Substitutions in a nanobody against a bacterial isomerase

The target was 1-(5-phosphoribosyl)-5-((5-phosphoribosylamino)methylideneamino)imidazole-4-carboxamide isomerase from Alphaproteobacteria.

Target sequence, possibly a single domain: MILFPAIDLKGGNCVRLIKGDMNESTVFNTSPGGQAAIFQSAGCKWLHVVDLDGAFAGRSINNEAIGSIIDSVKCPIQLGGGIRDLKSVEHWINRGISRVILGTAAMKNPEFVKREL

Starting nanobody, numbered sequentially along the chain: QVQLVESGGGVVQTGDSLMLSCTVSGHTVEKYSTGWFRQTPRKQREFVAAITAGAGREIYGNSVKGRFTVSRDNAKNMVYLRMNSLKPEDTAVYFCAVARPGGTVLNRPERYAYWGQGTQVTVSS

A model of the two together, with the target as the first chain:
Amino acid sequence: MILFPAIDLKGGNCVRLIKGDMNESTVFNTSPGGQAAIFQSAGCKWLHVVDLDGAFAGRSINNEAIGSIIDSVKCPIQLGGGIRDLKSVEHWINRGISRVILGTAAMKNPEFVKREL
Amino acid sequence: QVQLVESGGGVVQTGDSLMLSCTVSGHTVEKYSTGWFRQTPRKQREFVAAITAGAGREIYGNSVKGRFTVSRDNAKNMVYLRMNSLKPEDTAVYFCAVARPGGTVLNRPERYAYWGQGTQVTVSS
């Protein structure tokens, strides 16, 4: 059971990075909203979402993918990647995000997104 | 075309509850986010609450959080605003609105494409 699953977004898709390398990734779902719904159906308590492109660009990039996730589930969503100022925080909160992670902390090993089955 | 009609407004006392309804036609309340705003004569429209497309996530303005509840009925194509613990400060014309497509922020009136005519809510002290 995964209580706090994570979705990493790159190029609008759900990916896993190989050794944290942006050039070495595996797409495992092309539907971020669909992936979020799968996690909610499995009973997740929170969903951690990282905009990997946004983290490296310093601004939100995967807005459509994030919006699809927001619209697909009601569970609380924590979002990080490229969010650096109050205006951006207010944007995502008023879009429906429950908690925002600032700076590079979202790409690091957040304490509640790591769960073993 | 898209039309929204608010109903359920009226005069109530401080502490009362009231439920507003928004009947939507020409649009599907499940496919587009719906927001509630309010306006007094001297102020800009204030965000009250919204319900997102799809899953129906609820978002509230700070002044109403804990007192108001937004909901929808997809089968009737309606959105509701349940207002509890009403205060004189809640006196306003209440509008429902349908958000523009594309995952917009829900607390800003300019992000909404279609608006109702409004319904008056008056809370006496």

All structures and effects on binding below were a prediction model's educated guesses, not measurements.

The first variant was R57K+V105L+N107I, with the starting nanobody as the template. In CDR2, R57 had hydrogen-bonded to the backbone of target V73, K74 and C75 and lain against K74, I77 and G96. In CDR3, V105 had touched target H91, and N107 target N94. Against the template, predicted binding was far weaker. No reliable pose emerged. Lysine probably could not reproduce arginine's spread of hydrogen bonds, though any of the substitutions could have been responsible.

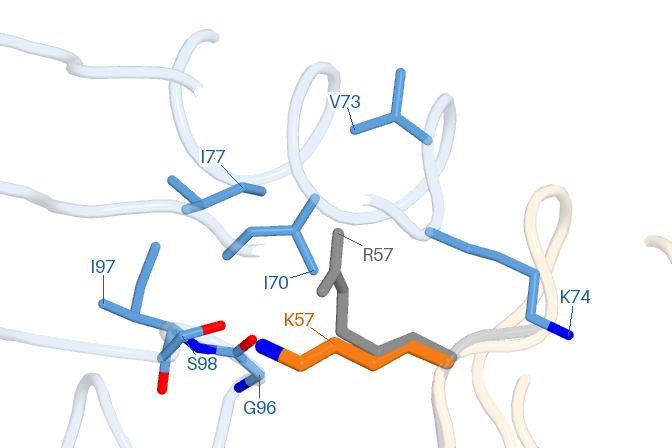
R57K overlaid on the template's pose near target V73, K74 and I77, with the old side chain gray, the new one orange and target residues blue. Dashes in these pictures mark polar contacts in a single prediction; the discussion ignores those that don't recur across predictions.

L106N replaced a CDR3 leucine whose backbone hydrogen-bonded to that of target N94. Placed in the template, it seemed highly unfavorable to modelled binding. The nanobody could no longer be placed with confidence. Asparagine offers the same backbone groups, so the loop may have needed a hydrophobic side chain to hold them in position.

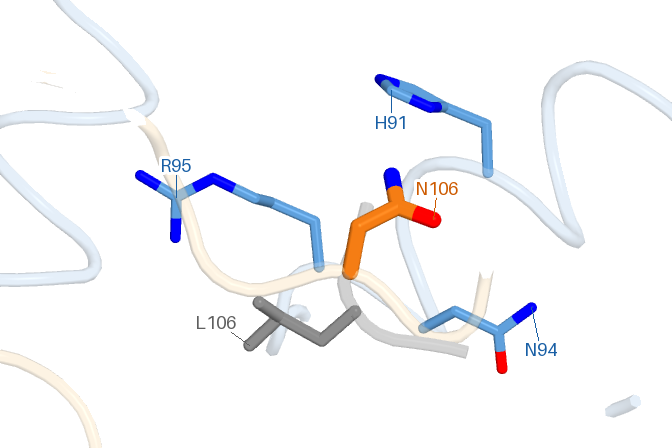
L106N beside target H91, N94 and R95.

L106V put a shorter, branched side chain at the same position opposite target N94. This variant was predicted to leave the nanobody better able to bind, and it became the template. V106 kept the backbone bond and also packed against N94, perhaps seating the loop more snugly. Binder V105 shifted from target H91 to N94, while binder A55 traded its contacts with target D71 and S72 for K74.

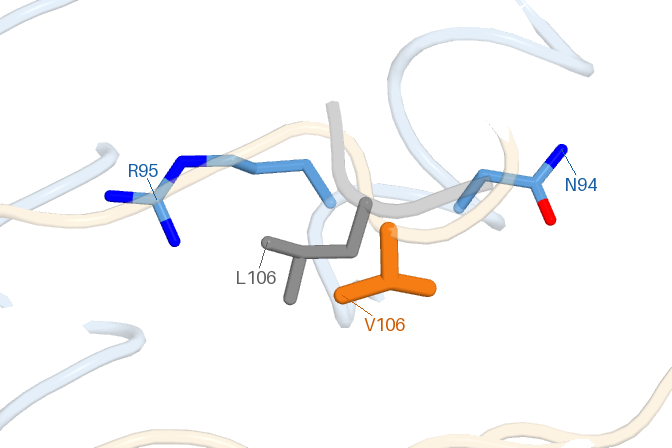
L106V with target N94 and R95.

V106N+E110S changed that valine on target N94, along with a CDR3 glutamate that had no consistent partner. From what the model said, the pair likely diminished binding greatly. There was no convincing pose, and the parallel with L106N pointed to the asparagine, although E110S was never tested alone.

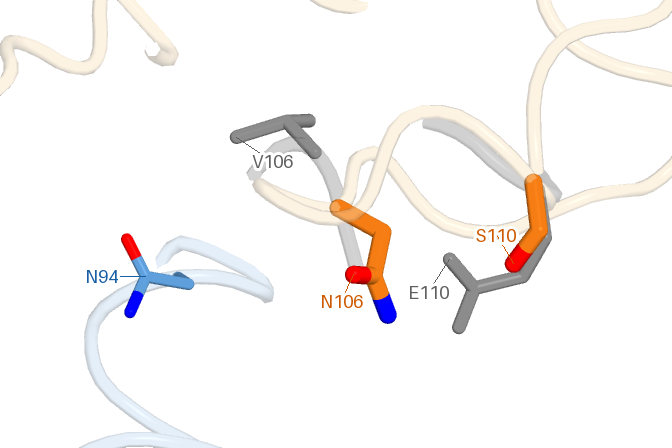
V106N+E110S overlaid on the template's pose beside target N94.

G54R+R57G+I59L fell entirely in CDR2. G54 had grazed target D71, R57 had bonded to the backbone of target I70, V73 and C75, and I59 had rested on target N94 and G96. Computed binding went down sharply. The complex had no dependable arrangement. Losing the R57 side chain was a plausible cause, but could not be separated from the other changes.

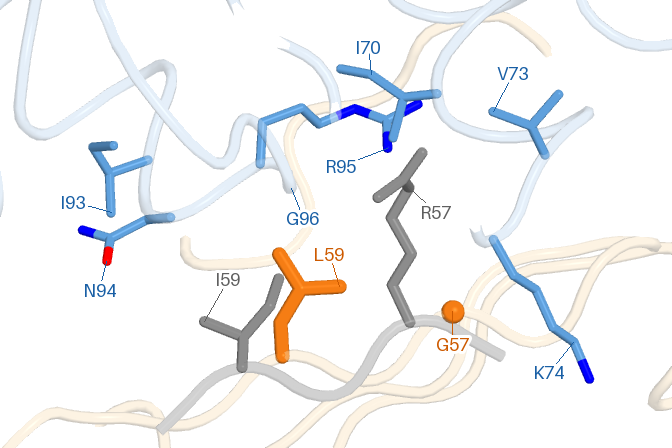
R57G+I59L among target I70, V73, K74, N94 and G96.

G54P exchanged the glycine at the edge of target D71 for proline. Compared with the template, it was predicted to bind more weakly. P54 only brushed target D71 and S72. Binder T52 and A55 gained contact with D71, but binder R57 lost target G96 and binder I59 lost target N94. A stiffer loop may have engaged one side of the site at the other's expense.

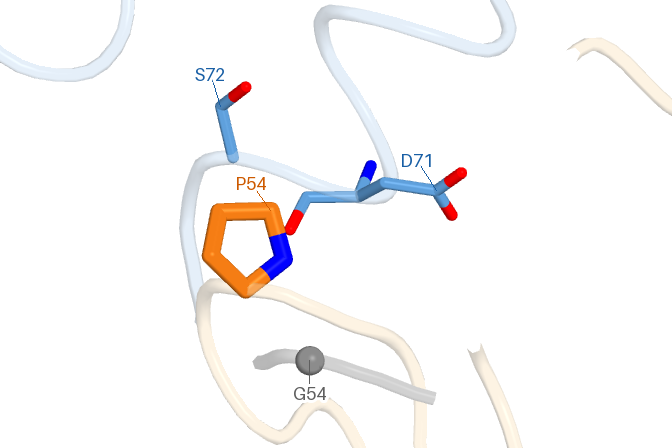
G54P next to target D71 and S72.

A53R+V105A altered an alanine that scarcely reached target D71 and a valine resting on target N94. In the model the combination appeared favorable to binding, and it became the template. R53 formed a salt bridge with D71, despite approaching the positive charge of target R95. A105 still touched N94, and binder A55 recovered its backbone bond to D71. Both charge pairing and reduced crowding could have helped.

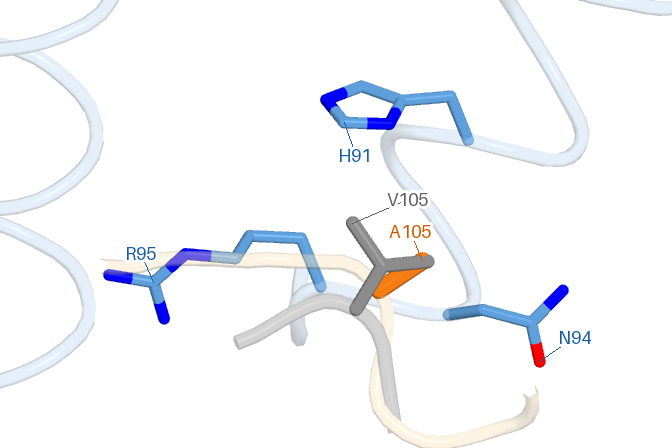
V105A facing target H91, N94 and R95.

R57F+I59E+T104Q replaced the backbone-binding arginine, the isoleucine on target N94 and G96, and a threonine that skimmed target N94 and R95. The variant was expected to be far less able to bind. The model found no settled pose. Phenylalanine cannot supply arginine's hydrogen bonds, and glutamate put a charge at a packing position, so either could have been costly.

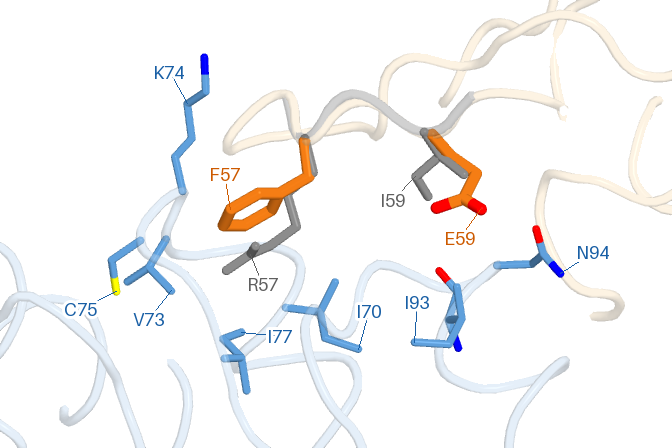
R57F+I59E overlaid on the template's pose near target I70, V73, C75 and N94.

G103P+T104G+V106L reworked CDR3, where G103 had lightly touched target R95, T104 had skimmed target N94 and R95, and V106 had held the backbone bond to N94. According to the model, these substitutions likely enhanced binding, and all were carried into the template. P103 packed against target N63 and E64, and its backbone bonded to target H91. G104 made only glancing contact, and L106 kept the N94 bond. Binder G102 gained a backbone hydrogen bond to target R95, binder I59 also reached R95, and binder A105 reached H91. A rigid proline beside a flexible glycine may have let the loop follow the helical surface more closely.

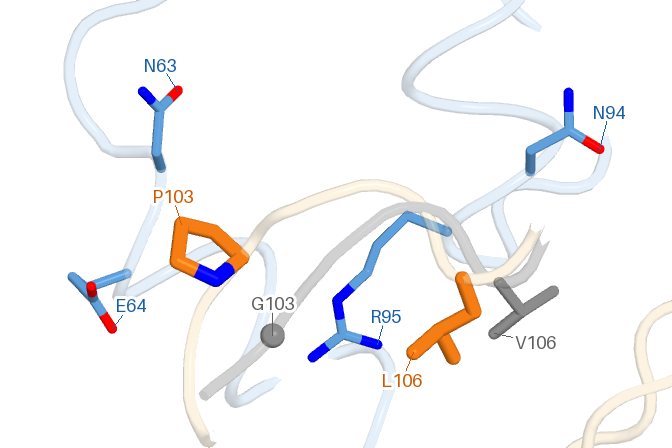
G103P+V106L with target N63, E64, N94 and R95.

R57L+A105S changed the arginine bonded to target I70, V73 and C75 and the alanine on target H91 and N94. Predicted binding dropped steeply. The nanobody adopted a different pose, with L57 on target H91 and R95, and S105 against target I70 and hydrogen-bonded to D71. The loops had roughly swapped sites, suggesting that R57 had helped fix the orientation, though the serine may have contributed to the move.

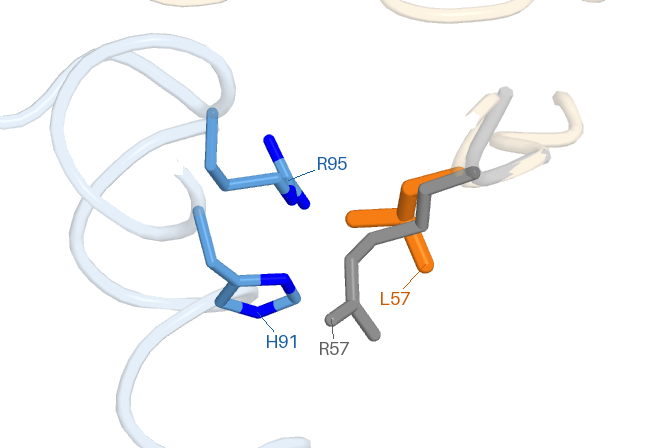
R57L near target H91 and R95, with the old binder overlaid on the new pose.

A105Y introduced an aromatic ring where alanine met target H91 and N94. Relative to the template, computed binding was far weaker. Tyrosine touched the same residues, so the contacts did not explain the loss. Its rigid ring may have been awkward to accommodate.

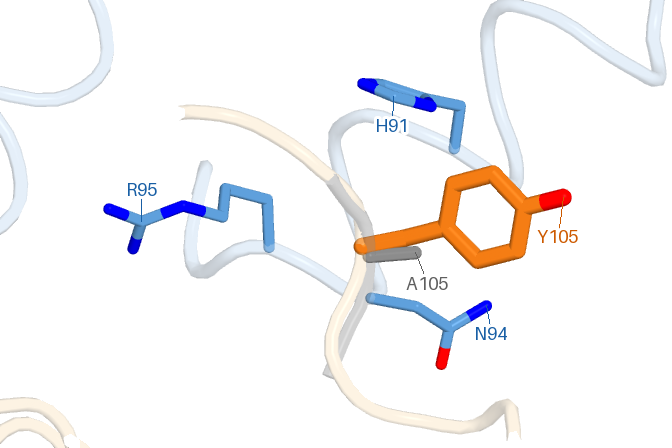
A105Y beside target H91, N94 and R95.

G102S+L106I involved residues that both bonded through their backbones, G102 to target R95 and L106 to target N94. In the template, the pair seemed unfavorable to predicted binding. I106 kept its bond, but S102 only grazed R95, and the backbone bond of binder P103 moved from target H91 to R95. Binder R111 no longer sat near the like charge of R95, but any relief was apparently outweighed, perhaps by a change in loop shape.

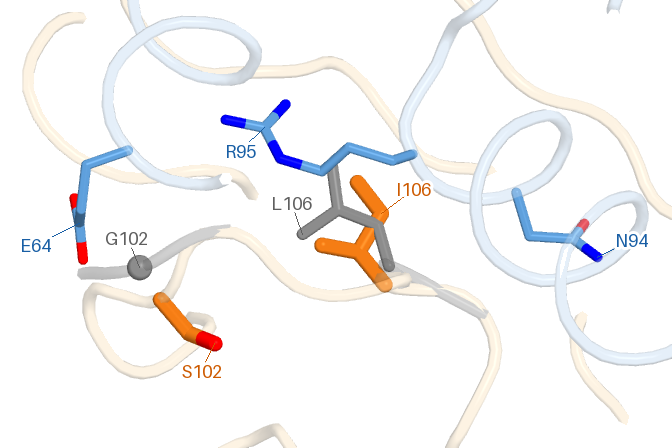
G102S+L106I with target E64, N94 and R95.

R53A+G54F+P103G replaced the arginine paired with target D71, the glycine beside it, and the proline on target N63, E64 and H91. The model left this variant much less able to bind. The salt bridge disappeared, although F54 packed against D71. G103 lost the proline's contacts and bonded to target R95 in place of binder G102. The salt bridge, the proline or both probably mattered, though a cost from phenylalanine could not be excluded.

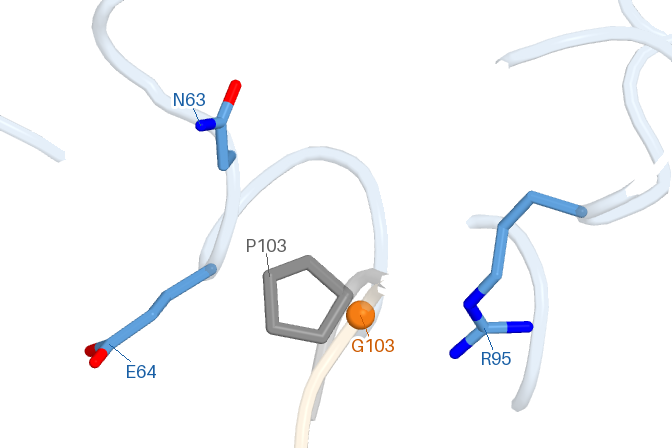
P103G near target N63, E64 and R95.

A105V restored the starting residue where alanine lay on target H91 and N94. By the model's account, it likely diminished binding greatly. Valine kept those partners and binder N107 gained a hydrogen bond to N94, but binder I59 lost N94, binder G102 lost its bond to target R95, and binder P103 switched from H91 to R95. Branching near the backbone may have displaced the loop. This isolated alanine's advantage over valine, at least in this template.

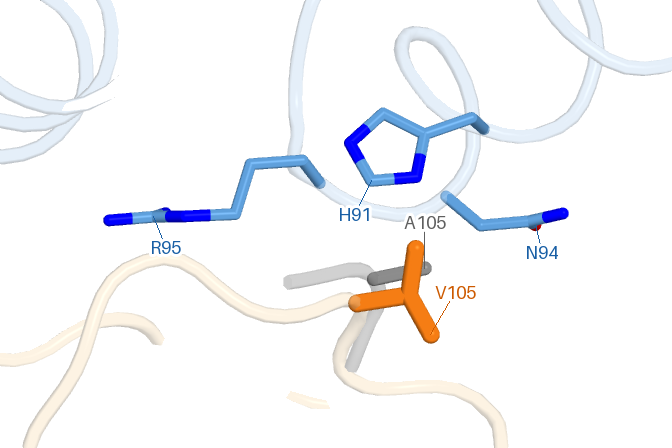
A105V facing target H91, N94 and R95.

E30D+T52R+G56S changed residues with little direct contact. E30 in CDR1 had no steady partner, T52 brushed target I70, D71 and R95, and G56 brushed target K74. Modelled binding fell a long way, and no trustworthy pose remained to show why. Arginine may have been crowded or repelled near R95, or serine may have disturbed the turn leading into binder R57.

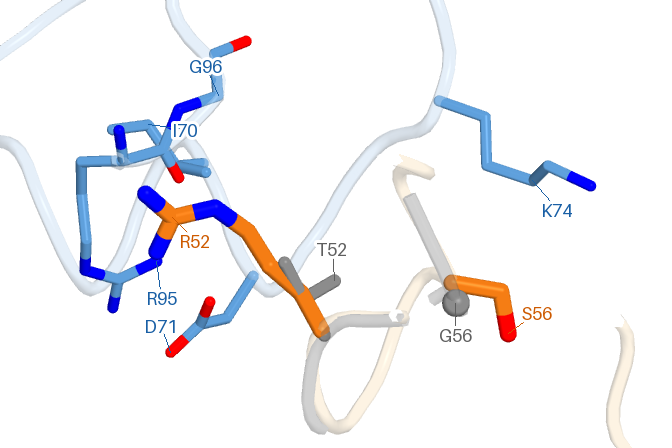
T52R+G56S overlaid on the template's pose near target I70, D71, K74 and R95.

A105R put a long, charged side chain in place of the alanine on target H91 and N94. Against the template, predicted binding was about equivalent, and alanine was retained. R105 kept both contacts and reached target E90, while binder P103 and N107 gained hydrogen bonds to target R95 and N94, respectively. These additions brought no clear benefit. Size alone did not seem to govern this position, and a flexible chain, unbranched at its base, may have fitted where valine and tyrosine did poorly.

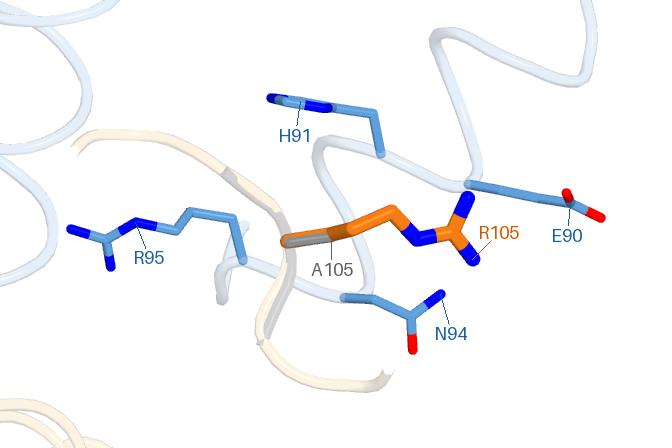
A105R with target E90, H91, N94 and R95.

The best design was therefore A53R+G103P+T104G+V105A, with position 106 back at its original leucine. It had a confidently modelled interface and was predicted to bind far better than the starting nanobody.

Final sequence: QVQLVESGGGVVQTGDSLMLSCTVSGHTVEKYSTGWFRQTPRKQREFVAAITRGAGREIYGNSVKGRFTVSRDNAKNMVYLRMNSLKPEDTAVYFCAVARPGPGALNRPERYAYWGQGTQVTVSS

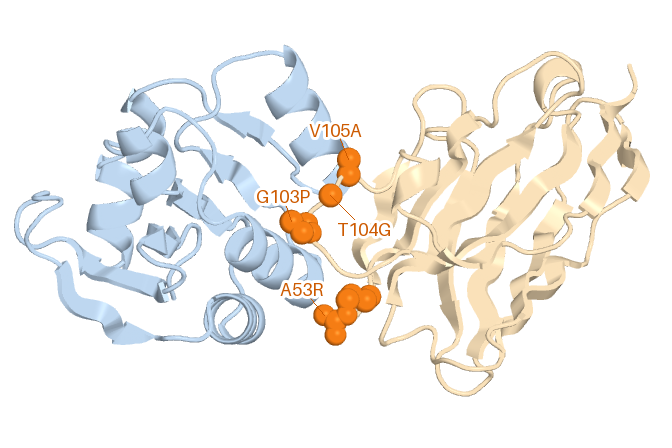
The final complex, with the target pale blue, the binder pale orange and side chains that differ from the start as orange spheres.

Overall, the predictions favored a binder that used CDR2 to engage the target's exposed backbone from I70 to C75. That meant arginine at 57 to donate hydrogen bonds, A55 pairing its backbone with target D71, and a hydrophobic I59 against target N94 to G96. Arginine at 53 added a salt bridge to D71, though its contribution was never isolated. Every variant lacking R57 fared far worse, always alongside other substitutions, and proline at 54 was unfavorable by itself.

In CDR3, the predictions favored a loop shaped to lie along target H91, N94 and R95, with the binder's G102, P103 and G104 presenting the proline to target N63 and E64. Binder position 105 suited alanine and tolerated arginine, whereas valine and tyrosine were best avoided. At 106, which bonded through its backbone to target N94, they favored a hydrophobic leucine or valine and strongly disfavored asparagine.